# Side-chain changes in a nanobody against a DUF424 domain-containing protein

The target is a DUF424 domain-containing protein: MFWCKIFSAKGQVVVAICDKNLLGKKIGKNPTIVIRKDFYGGELIDDNKALEMMKRSNICNLMGKNIVNIAIQKKFITKENIIFIDEIPHAQFIK

The starting nanobody, numbered sequentially along its chain: EVQVVESGGGLVQPGGSLRLSCAASGFTYSKYRYTWAWYRQAPGNQHERVAIIYWNGSTYYPDSVKGRFTISRDNAKNTGYLQMNSLKSEDTAVYYCARIVTPLFSPEFHTYWGQGTQVTVSS

In silico complex, binder last:
Amino acid sequence: MFWCKIFSAKGQVVVAICDKNLLGKKIGKNPTIVIRKDFYGGELIDDNKALEMMKRSNICNLMGKNIVNIAIQKKFITKENIIFIDEIPHAQFIK
Amino acid sequence: EVQVVESGGGLVQPGGSLRLSCAASGFTYSKYRYTWAWYRQAPGNQHERVAIIYWNGSTYYPDSVKGRFTISRDNAKNTGYLQMNSLKSEDTAVYYCARIVTPLFSPEFHTYWGQGTQVTVSS
């Protein structure tokens, strides 16, 4: 299960997906960041819906081990596109 | 105003090489993520992205150009590059660079497109 929020901006579909357990958490040092509800906190969705949203997106922001692994498995990103914040993987892809 | 300008297109024989450059000028947002991408469009076709270099330096290429095209950048000069080797007739297109500016925690973004530069691969 993932938190997912969808935005339409300038004729593009922007999607933000994070692992369920990460919403609202503070991570990182210098700077500390918050996995914000106003960006990630939309609907709870399953794996199939998350895949559908990634396919529909023009810009996709991913936070967490589980969603990033799905994106690698489905070839939206490679491991080189990942950065880690407190061991939490983050990736972005742009189509 | 931010501007993006391509250069380096032209006519080349099959098997040849070209290096495209993309210069950005104007205001830059130092706290945002900057991504460079190259797209191409042949007559009657949709735009195809042929290279991207993400803000963290990672790159991606579709199979049609992988191994032949190399994207790179020089952040100090606000310049992106596309090295095109082993060119084929099907690479003939107008090539566009894009500078894509994404904030970390906002759906707002900006894409700055160049005007396009023609690449023609012909015997």
């Amino acid at each position: 299960m993932f938190w997912c929020k969808i935005f339409s901006a300038k004729g593009q579909v922007v999607v933000a997906i994070c692992d369920k357990n990460l919403l609202g958490k503070k991570i990182g040092k210098n700077p500390t960041i918050v996995i914000r509800k106003d960006f990630y906190g939309g609907e709870l969705i399953d794996d199939n819906k998350a895949l559908e949203m990634m396919k529909r997106s023009n810009i996709c922001n991913l936070m967490g081990k589980n969603i990033v692994n799905i994106a690698i498995q489905k070839k939206f990103i490679t491991k080189e596109n990942i950065i880690f914040i407190d061991e939490i993987p983050h990736a972005q892809f742009i189509k | 105003e931010v501007q993006v300008v391509e250069s380096g297109g032209g006519l080349v024989q099959p098997g040849g090489s070209l290096r495209l450059s993309c210069a950005a000028s104007g205001f830059t947002y130092s706290k945002y993520r900057y991504t460079w991408a190259w797209y191409r469009q042949a007559p009657g076709n949709q735009h195809e992205r042929v290279a991207i270099i993400y803000w963290n330096g990672s790159t991606y290429y579709p199979d049609s150009v992988k191994g032949r095209f190399t994207i790179s950048r020089d952040n100090a000069k606000n310049t992106g590059y596309l090295q095109m080797n082993s060119l084929k007739s099907e690479d003939t297109a107008v090539y566009y660079c894009a500078r894509i500016v994404t904030p970390l925690f906002s759906p707002e973004f900006h894409t700055y497109w160049g005007q396009g530069t023609q690449v023609t691969v012909s015997s």

All structures and effects described here come from computation, not from experiment.

1. Modeling suggests that changing arginine 33 to lysine, asparagine 56 to threonine and glutamate 108 to aspartate costs the binder affinity. Lys33 lacks the arginine's hydrogen bonds to target Asn61 and His90, and Thr56 trades a bond to the backbone of target Glu80 and contact with Ile83 for contact with Asn81. Binder residue 108 has no steady partner either way. The lost bonds may explain the decline, and the starting design remains the reference, the best design so far.

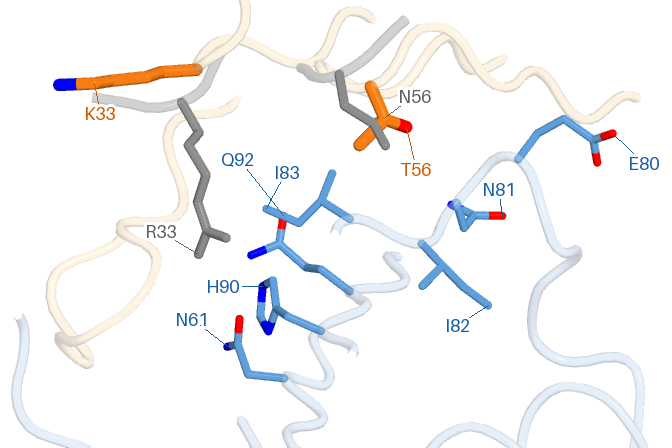
Arginine 33 to lysine and asparagine 56 to threonine, with old side chains gray, new ones orange and target residues, including Asn61, Glu80 and His90, blue. Here and below, any dashes link polar atoms that lie close in one sampled model; a bond that most other predictions lack is treated as absent in the text.

2. Against the reference, the proline 103 to lysine variant wins on predicted affinity by a wide margin. Neither residue steadily touches the target, but binder Phe105 gains contact with target Met63, and binder Phe109 with target Lys10, while binder Pro107 leaves target Val14. Removing a rigid proline may let the CDR3 loop settle more favorably. This variant becomes the reference.

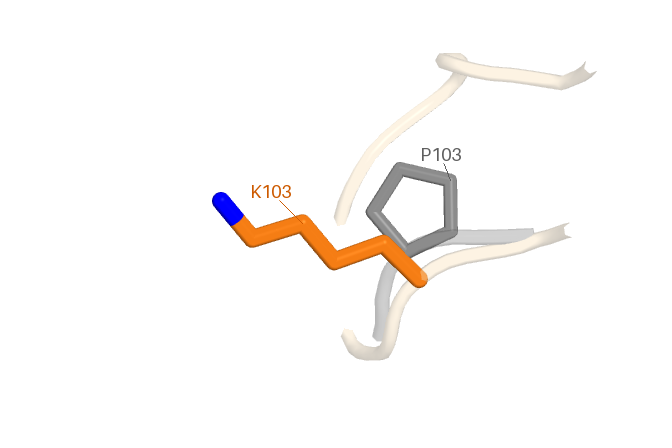
Proline 103 to lysine, with no target residue near enough to draw.

3. Changing asparagine 56 to threonine and tyrosine 60 to glutamine is predicted to make the nanobody a better binder. Thr56 gives up hydrogen bonds to target Glu80 and Asn81, but Gln60 bonds to the backbone of target Phe76, where the tyrosine had no lasting contact. Binder Phe105 also exchanges target Phe39 for Ile85 and His90. The new bond may help, although neither change is tested alone. Both are carried forward.

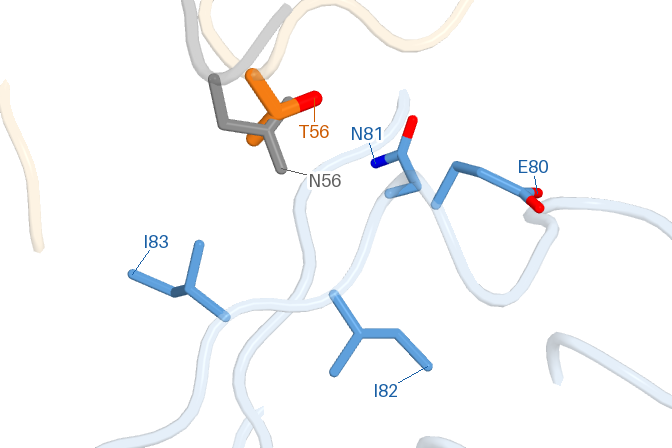
Asparagine 56 to threonine, beside target Glu80, Asn81 and Ile83.

4. Changing tyrosine 54 to histidine, threonine 56 to leucine and threonine 102 to phenylalanine is expected to leave a much weaker binder. Tyr54 lies against target Asn81, Phe93 and Ile94 and bonds to the Ile94 backbone, whereas histidine only grazes them. Phe102 still touches target Gln92 but has no hydroxyl to bond with it. These losses appear to outweigh the closer fit of Leu56 against target Asn81 and Ile83, and the reference stands.

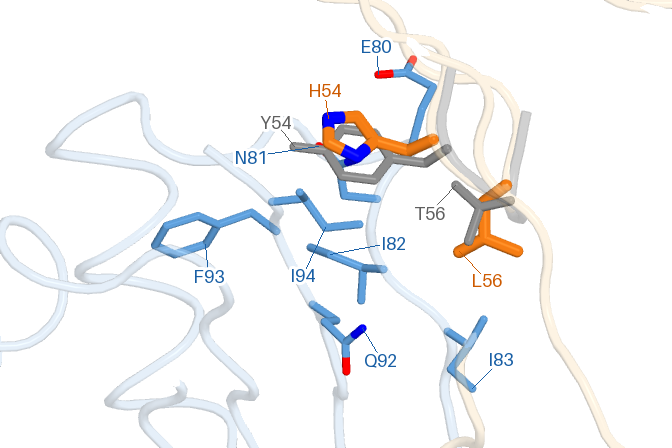
Tyrosine 54 to histidine and threonine 56 to leucine, near target Asn81, Ile83, Phe93 and Ile94.

5. Modeling suggests that changing isoleucine 52 to proline, serine 58 to aspartate and phenylalanine 105 to threonine sharply lowers affinity. Pro52 loses contact with target Ile94, and Asp58 loses the serine's bond to target Asn81 while placing a negative charge beside Glu80. Phe105 spans target Ile33, Met63, Ile85 and His90, of which the smaller threonine keeps only Ile33. A new backbone bond to target Arg36 apparently cannot compensate, and the changes are dropped.

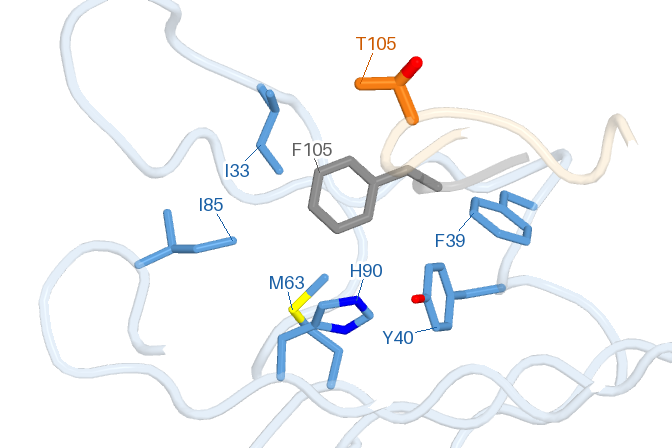
Phenylalanine 105 to threonine, among target Ile33, Met63, Ile85 and His90.

6. The tyrosine 54 to lysine variant loses heavily to the reference on predicted affinity. Lysine still touches target Ile94 and bonds to its backbone, but it leaves Asn81 and Phe93. The binder shifts, and its Thr35 and Arg49 lose their hold on target Ile94. A flexible chain seems a poor substitute for the flat ring, so tyrosine stays.

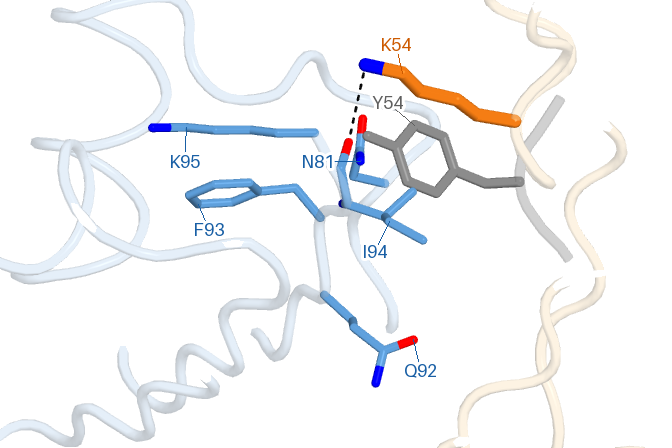
Tyrosine 54 to lysine, with target Asn81, Phe93 and Ile94.

7. Relative to the reference, changing threonine 35 to phenylalanine and glutamine 60 to methionine gives a far poorer predicted binder. Met60 cannot reproduce the amide's bond to the backbone of target Phe76. Phe35 touches target Ile94 as threonine does, but binder Tyr54 loses both contact and bond with that residue, perhaps crowded out by the new ring. Neither change is kept.

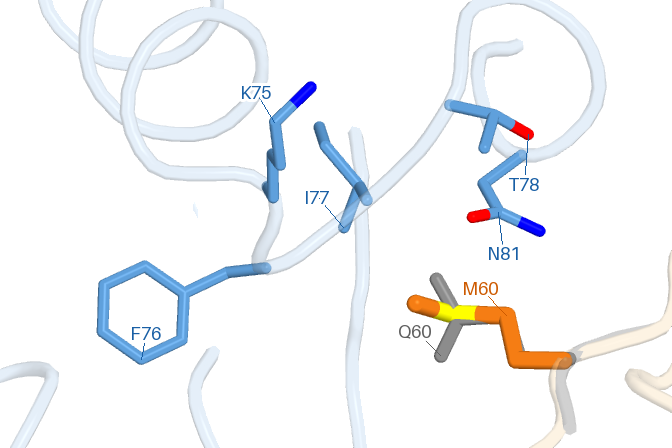
Glutamine 60 to methionine, near target Lys75, Phe76 and Asn81.

8. Changing tyrosine 54 to phenylalanine is expected to weaken binding. The ring still rests against target Phe93 and Ile94, but the bond to the Ile94 backbone and the contact with Asn81 disappear. Since only the hydroxyl is removed, this result and the lysine variant together suggest that the site favors both ring and hydroxyl. The reference is unchanged.

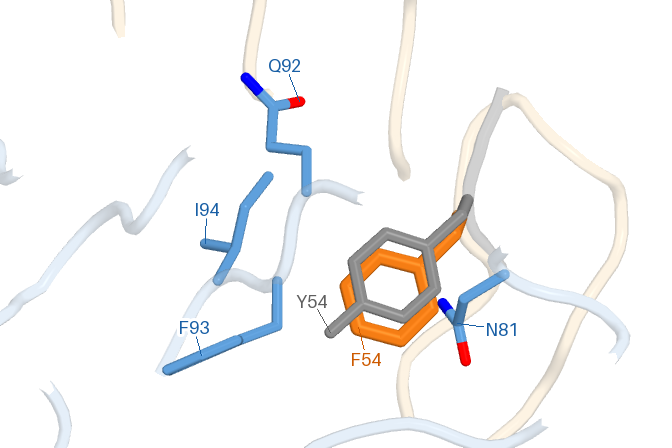
Tyrosine 54 to phenylalanine, beside target Asn81, Phe93 and Ile94.

9. Modeling suggests that the binder loses affinity on changing tyrosine 54 to valine and serine 58 to tyrosine. The short valine no longer reaches target Phe93 or Ile94. Tyr58 meets target Thr78 but gives up Glu80 and the bond to Asn81. Binder Thr56 now bonds to target Asn81, which may soften the loss, but the variant is set aside.

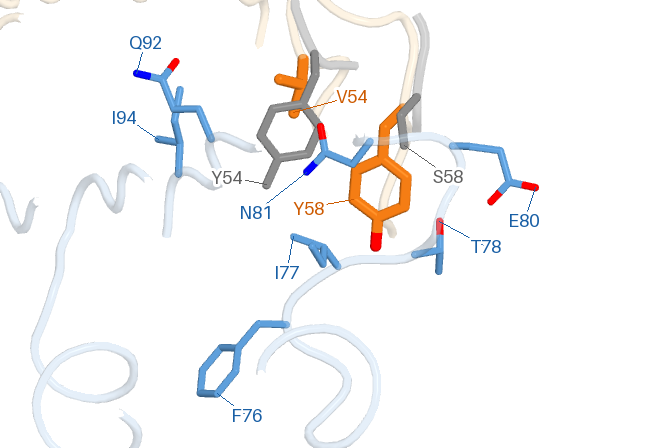
Tyrosine 54 to valine and serine 58 to tyrosine, with target Thr78, Glu80, Asn81 and Ile94.

10. Against the reference, the threonine 102 to serine variant loses by a wide margin on computed affinity. Threonine fits against target Gln92 and hydrogen-bonds to it, while serine only brushes it. Binder Phe109 also loses target Ala9 and Lys10. Threonine's methyl group probably helps orient the hydroxyl and steady the loop, and threonine is retained.

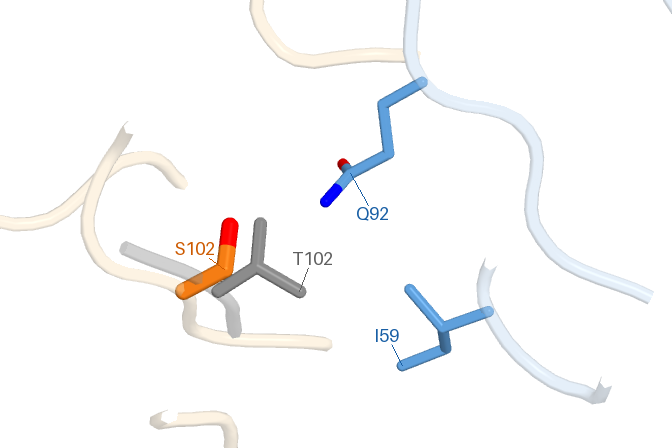
Threonine 102 to serine, near target Ile59 and Gln92.

11. Changing isoleucine 52 to methionine, serine 58 to tyrosine and phenylalanine 109 to asparagine makes a poorer binder in the model. Met52 preserves contact with target Ile94, and Tyr58 again forfeits the bond to target Asn81. Phe109 covers target Ala9, Lys10, Gln12, Val14 and Ile59, but the small, polar asparagine touches only Ile59 and loses the backbone bond to Lys10. Uncovering this patch is a likely contributor, and the reference stands.

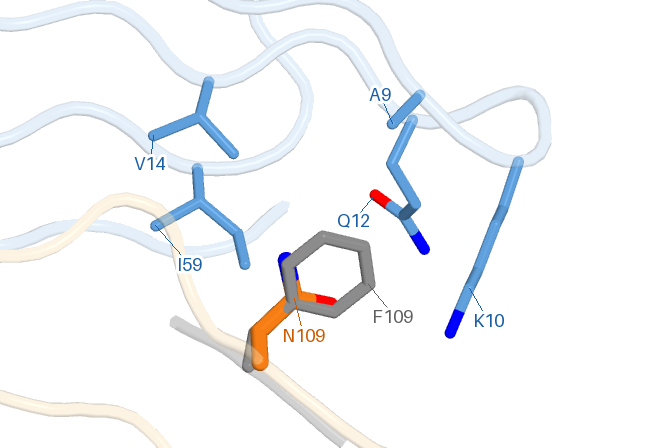
Phenylalanine 109 to asparagine, with target Ala9, Lys10, Gln12, Val14 and Ile59.

12. Changing tyrosine 54 to phenylalanine, serine 58 to arginine and threonine 102 to isoleucine is expected to leave a far weaker binder. The variant cannot be placed reliably on the target, so its contacts offer no explanation. Each change removes a hydroxyl that bonds to the target in the reference, at Ile94, Asn81 and Gln92 respectively. None is kept.

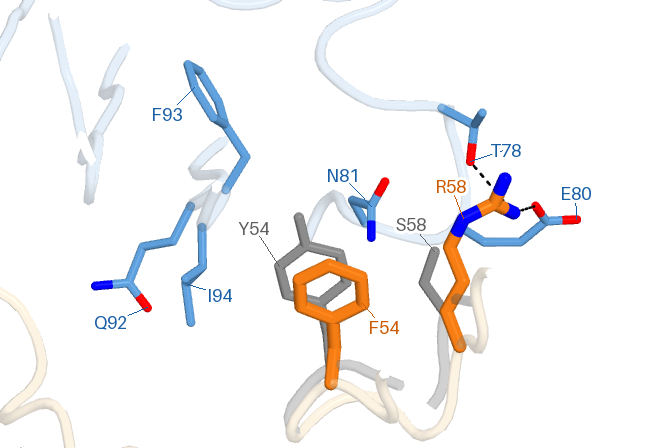
Tyrosine 54 to phenylalanine and serine 58 to arginine, with target Glu80, Asn81, Phe93 and Ile94.

13. Modeling suggests that the binder gains affinity on changing threonine 35 to asparagine, tryptophan 55 to tyrosine and serine 58 to alanine. Asn35 keeps contact with target Ile94, Tyr55 loses the tryptophan's bond to target Gln92, and Ala58 stays against target Glu80 and Asn81 without a hydrogen bond. Although binder Thr56 settles against target Asn81, the contacts do not readily explain the gain. All three changes enter the reference.

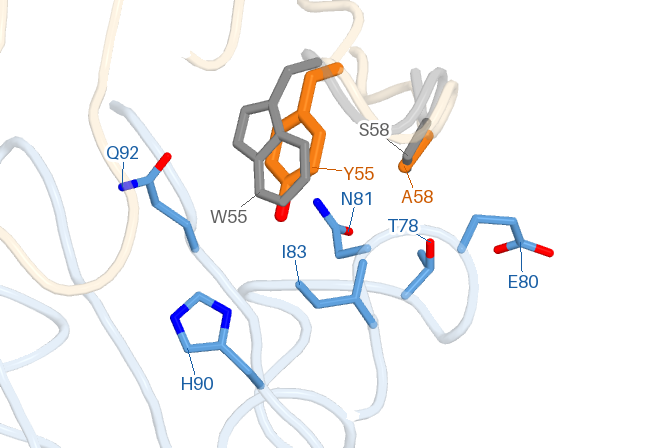
Tryptophan 55 to tyrosine and serine 58 to alanine, near target Glu80, Asn81, Ile83 and Gln92.

14. The proline 107 to tyrosine variant ties with the reference on predicted affinity. Both rings touch target Phe7, and tyrosine exchanges target Phe39 for Val14. One hydrophobic contact seems to replace another of similar value, and proline stays.

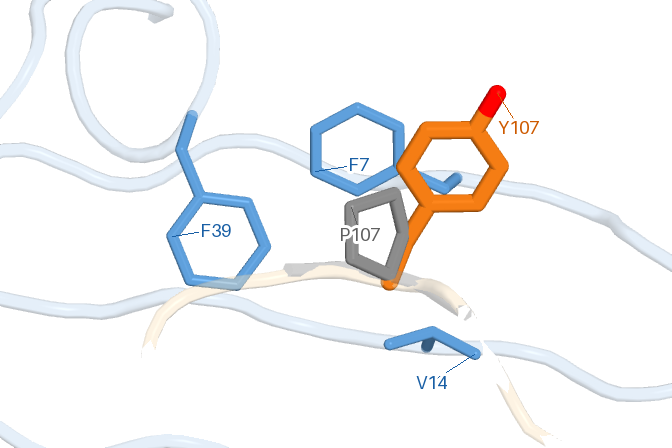
Proline 107 to tyrosine, among target Phe7, Val14 and Phe39.

15. Relative to the reference, changing threonine 56 to histidine, serine 106 to isoleucine and phenylalanine 109 to tyrosine gives a much poorer predicted binder. His56 lacks the bond that Thr56 now makes to the backbone of target Glu80, and Tyr109 loses target Ala9 and Lys10, perhaps because its hydroxyl fits poorly. Ile106 gains firmer contact with target Phe39. The effects cannot be separated, and the changes are discarded.

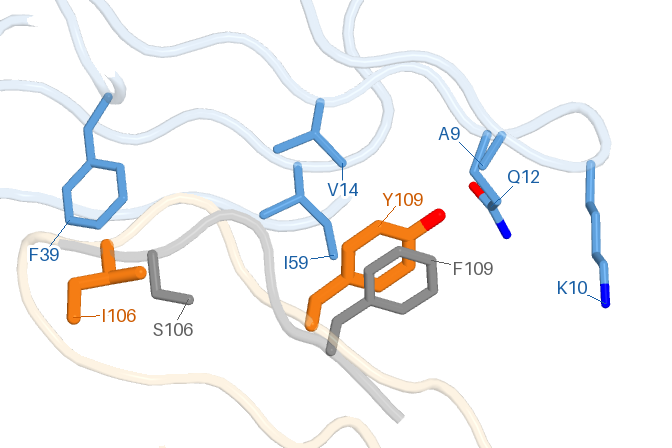
Serine 106 to isoleucine and phenylalanine 109 to tyrosine, with target Ala9, Lys10, Phe39 and Ile59.

16. Changing arginine 33 to lysine, valine 101 to proline and glutamate 108 to aspartate is expected to weaken binding greatly. None of the original residues steadily contacts the target in the reference, yet the binder shifts. The Pro101 backbone bonds to target Gln92, while binder Thr102 and Gln60 lose their bonds to target Gln92 and Phe76. Proline may reshape CDR3, though it is not tested alone. The reference stands.

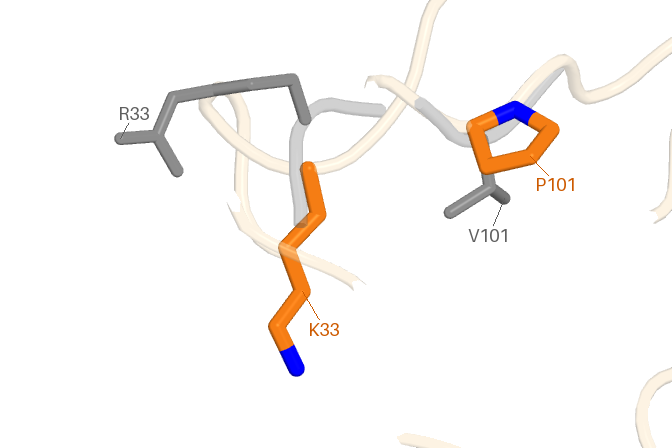
Arginine 33 to lysine and valine 101 to proline, with the old binder laid onto the new pose and no target residue near enough to draw.

17. Modeling suggests that the binder roughly retains its affinity on changing isoleucine 100 to glutamate. Both residues lie against target Ile94, so the methylene groups of glutamate may supply enough nonpolar surface. With no clear gain, isoleucine stays.

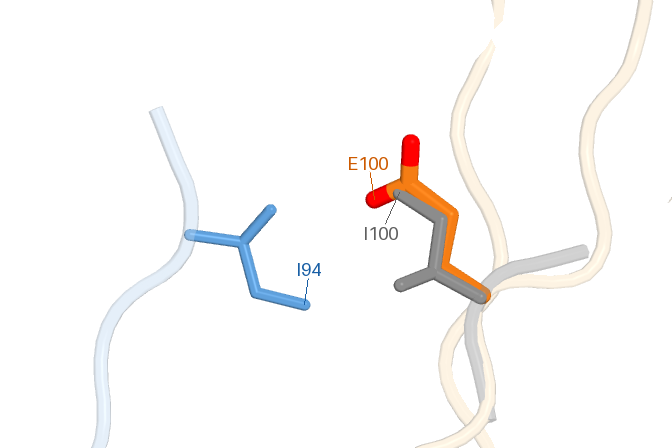
Isoleucine 100 to glutamate, beside target Ile94.

18. The leucine 104 to serine variant about ties with the reference on computed affinity. Leucine only skims target Ile83 and His90, and serine has no steady contact, so there is probably little to lose. Binder Arg33 regains a bond to target His90 without evident net benefit, and leucine stays.

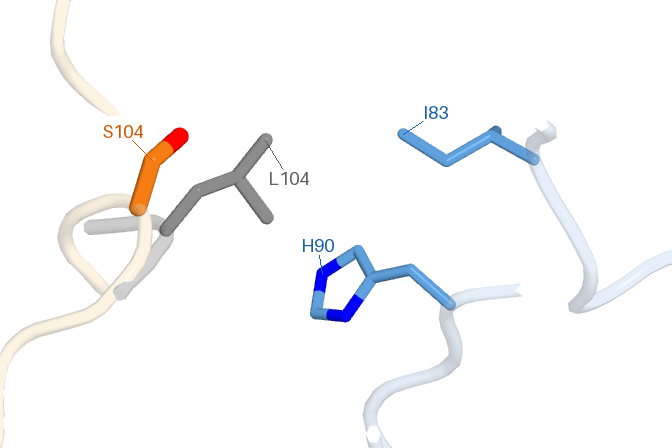
Leucine 104 to serine, near target Ile83 and His90.

The best design overall is variant 13, which has a confidently modeled interface and is predicted to bind far better than the start. It carries Asn35, Tyr55, Thr56, Ala58, Gln60 and Lys103: EVQVVESGGGLVQPGGSLRLSCAASGFTYSKYRYNWAWYRQAPGNQHERVAIIYYTGATQYPDSVKGRFTISRDNAKNTGYLQMNSLKSEDTAVYYCARIVTKLFSPEFHTYWGQGTQVTVSS

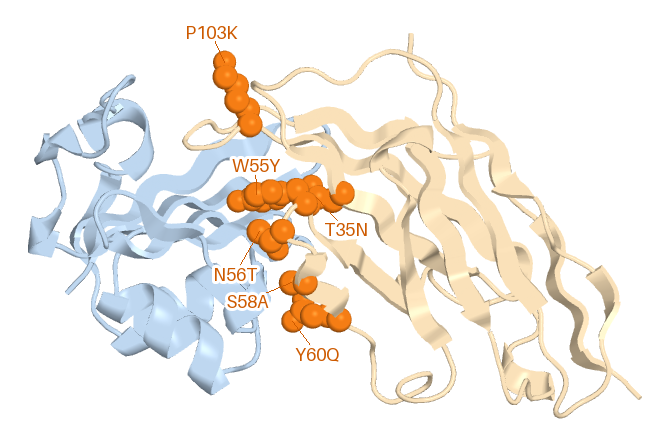
The final complex, with the target pale blue, the binder pale orange and side chains that differ from the start as orange spheres.

The predictions favor a binder that surrounds target Ile94 with residues 35, 52, 54 and 100, and that bonds to exposed target backbone: from Arg49 and Tyr54 to Ile94, from Thr56 to Glu80, and from Gln60 to Phe76. Binder position 54 does best with tyrosine's ring and hydroxyl together, while a small residue suffices at 58. In CDR3, the models prefer threonine at 102 against target Gln92, lysine over proline at 103, and phenylalanines at 105 and 109 over the largely hydrophobic patches around target Met63 and Val14. Binder positions 100, 104 and 107 tolerate the alternatives tried. The predictions argue most directly against replacing binder Tyr54 or Thr102, even with close relatives. Less certainly, because the evidence comes from combined changes, they disfavor replacing either phenylalanine, adding bulk at 35 or 58, and placing proline at 52 or 101.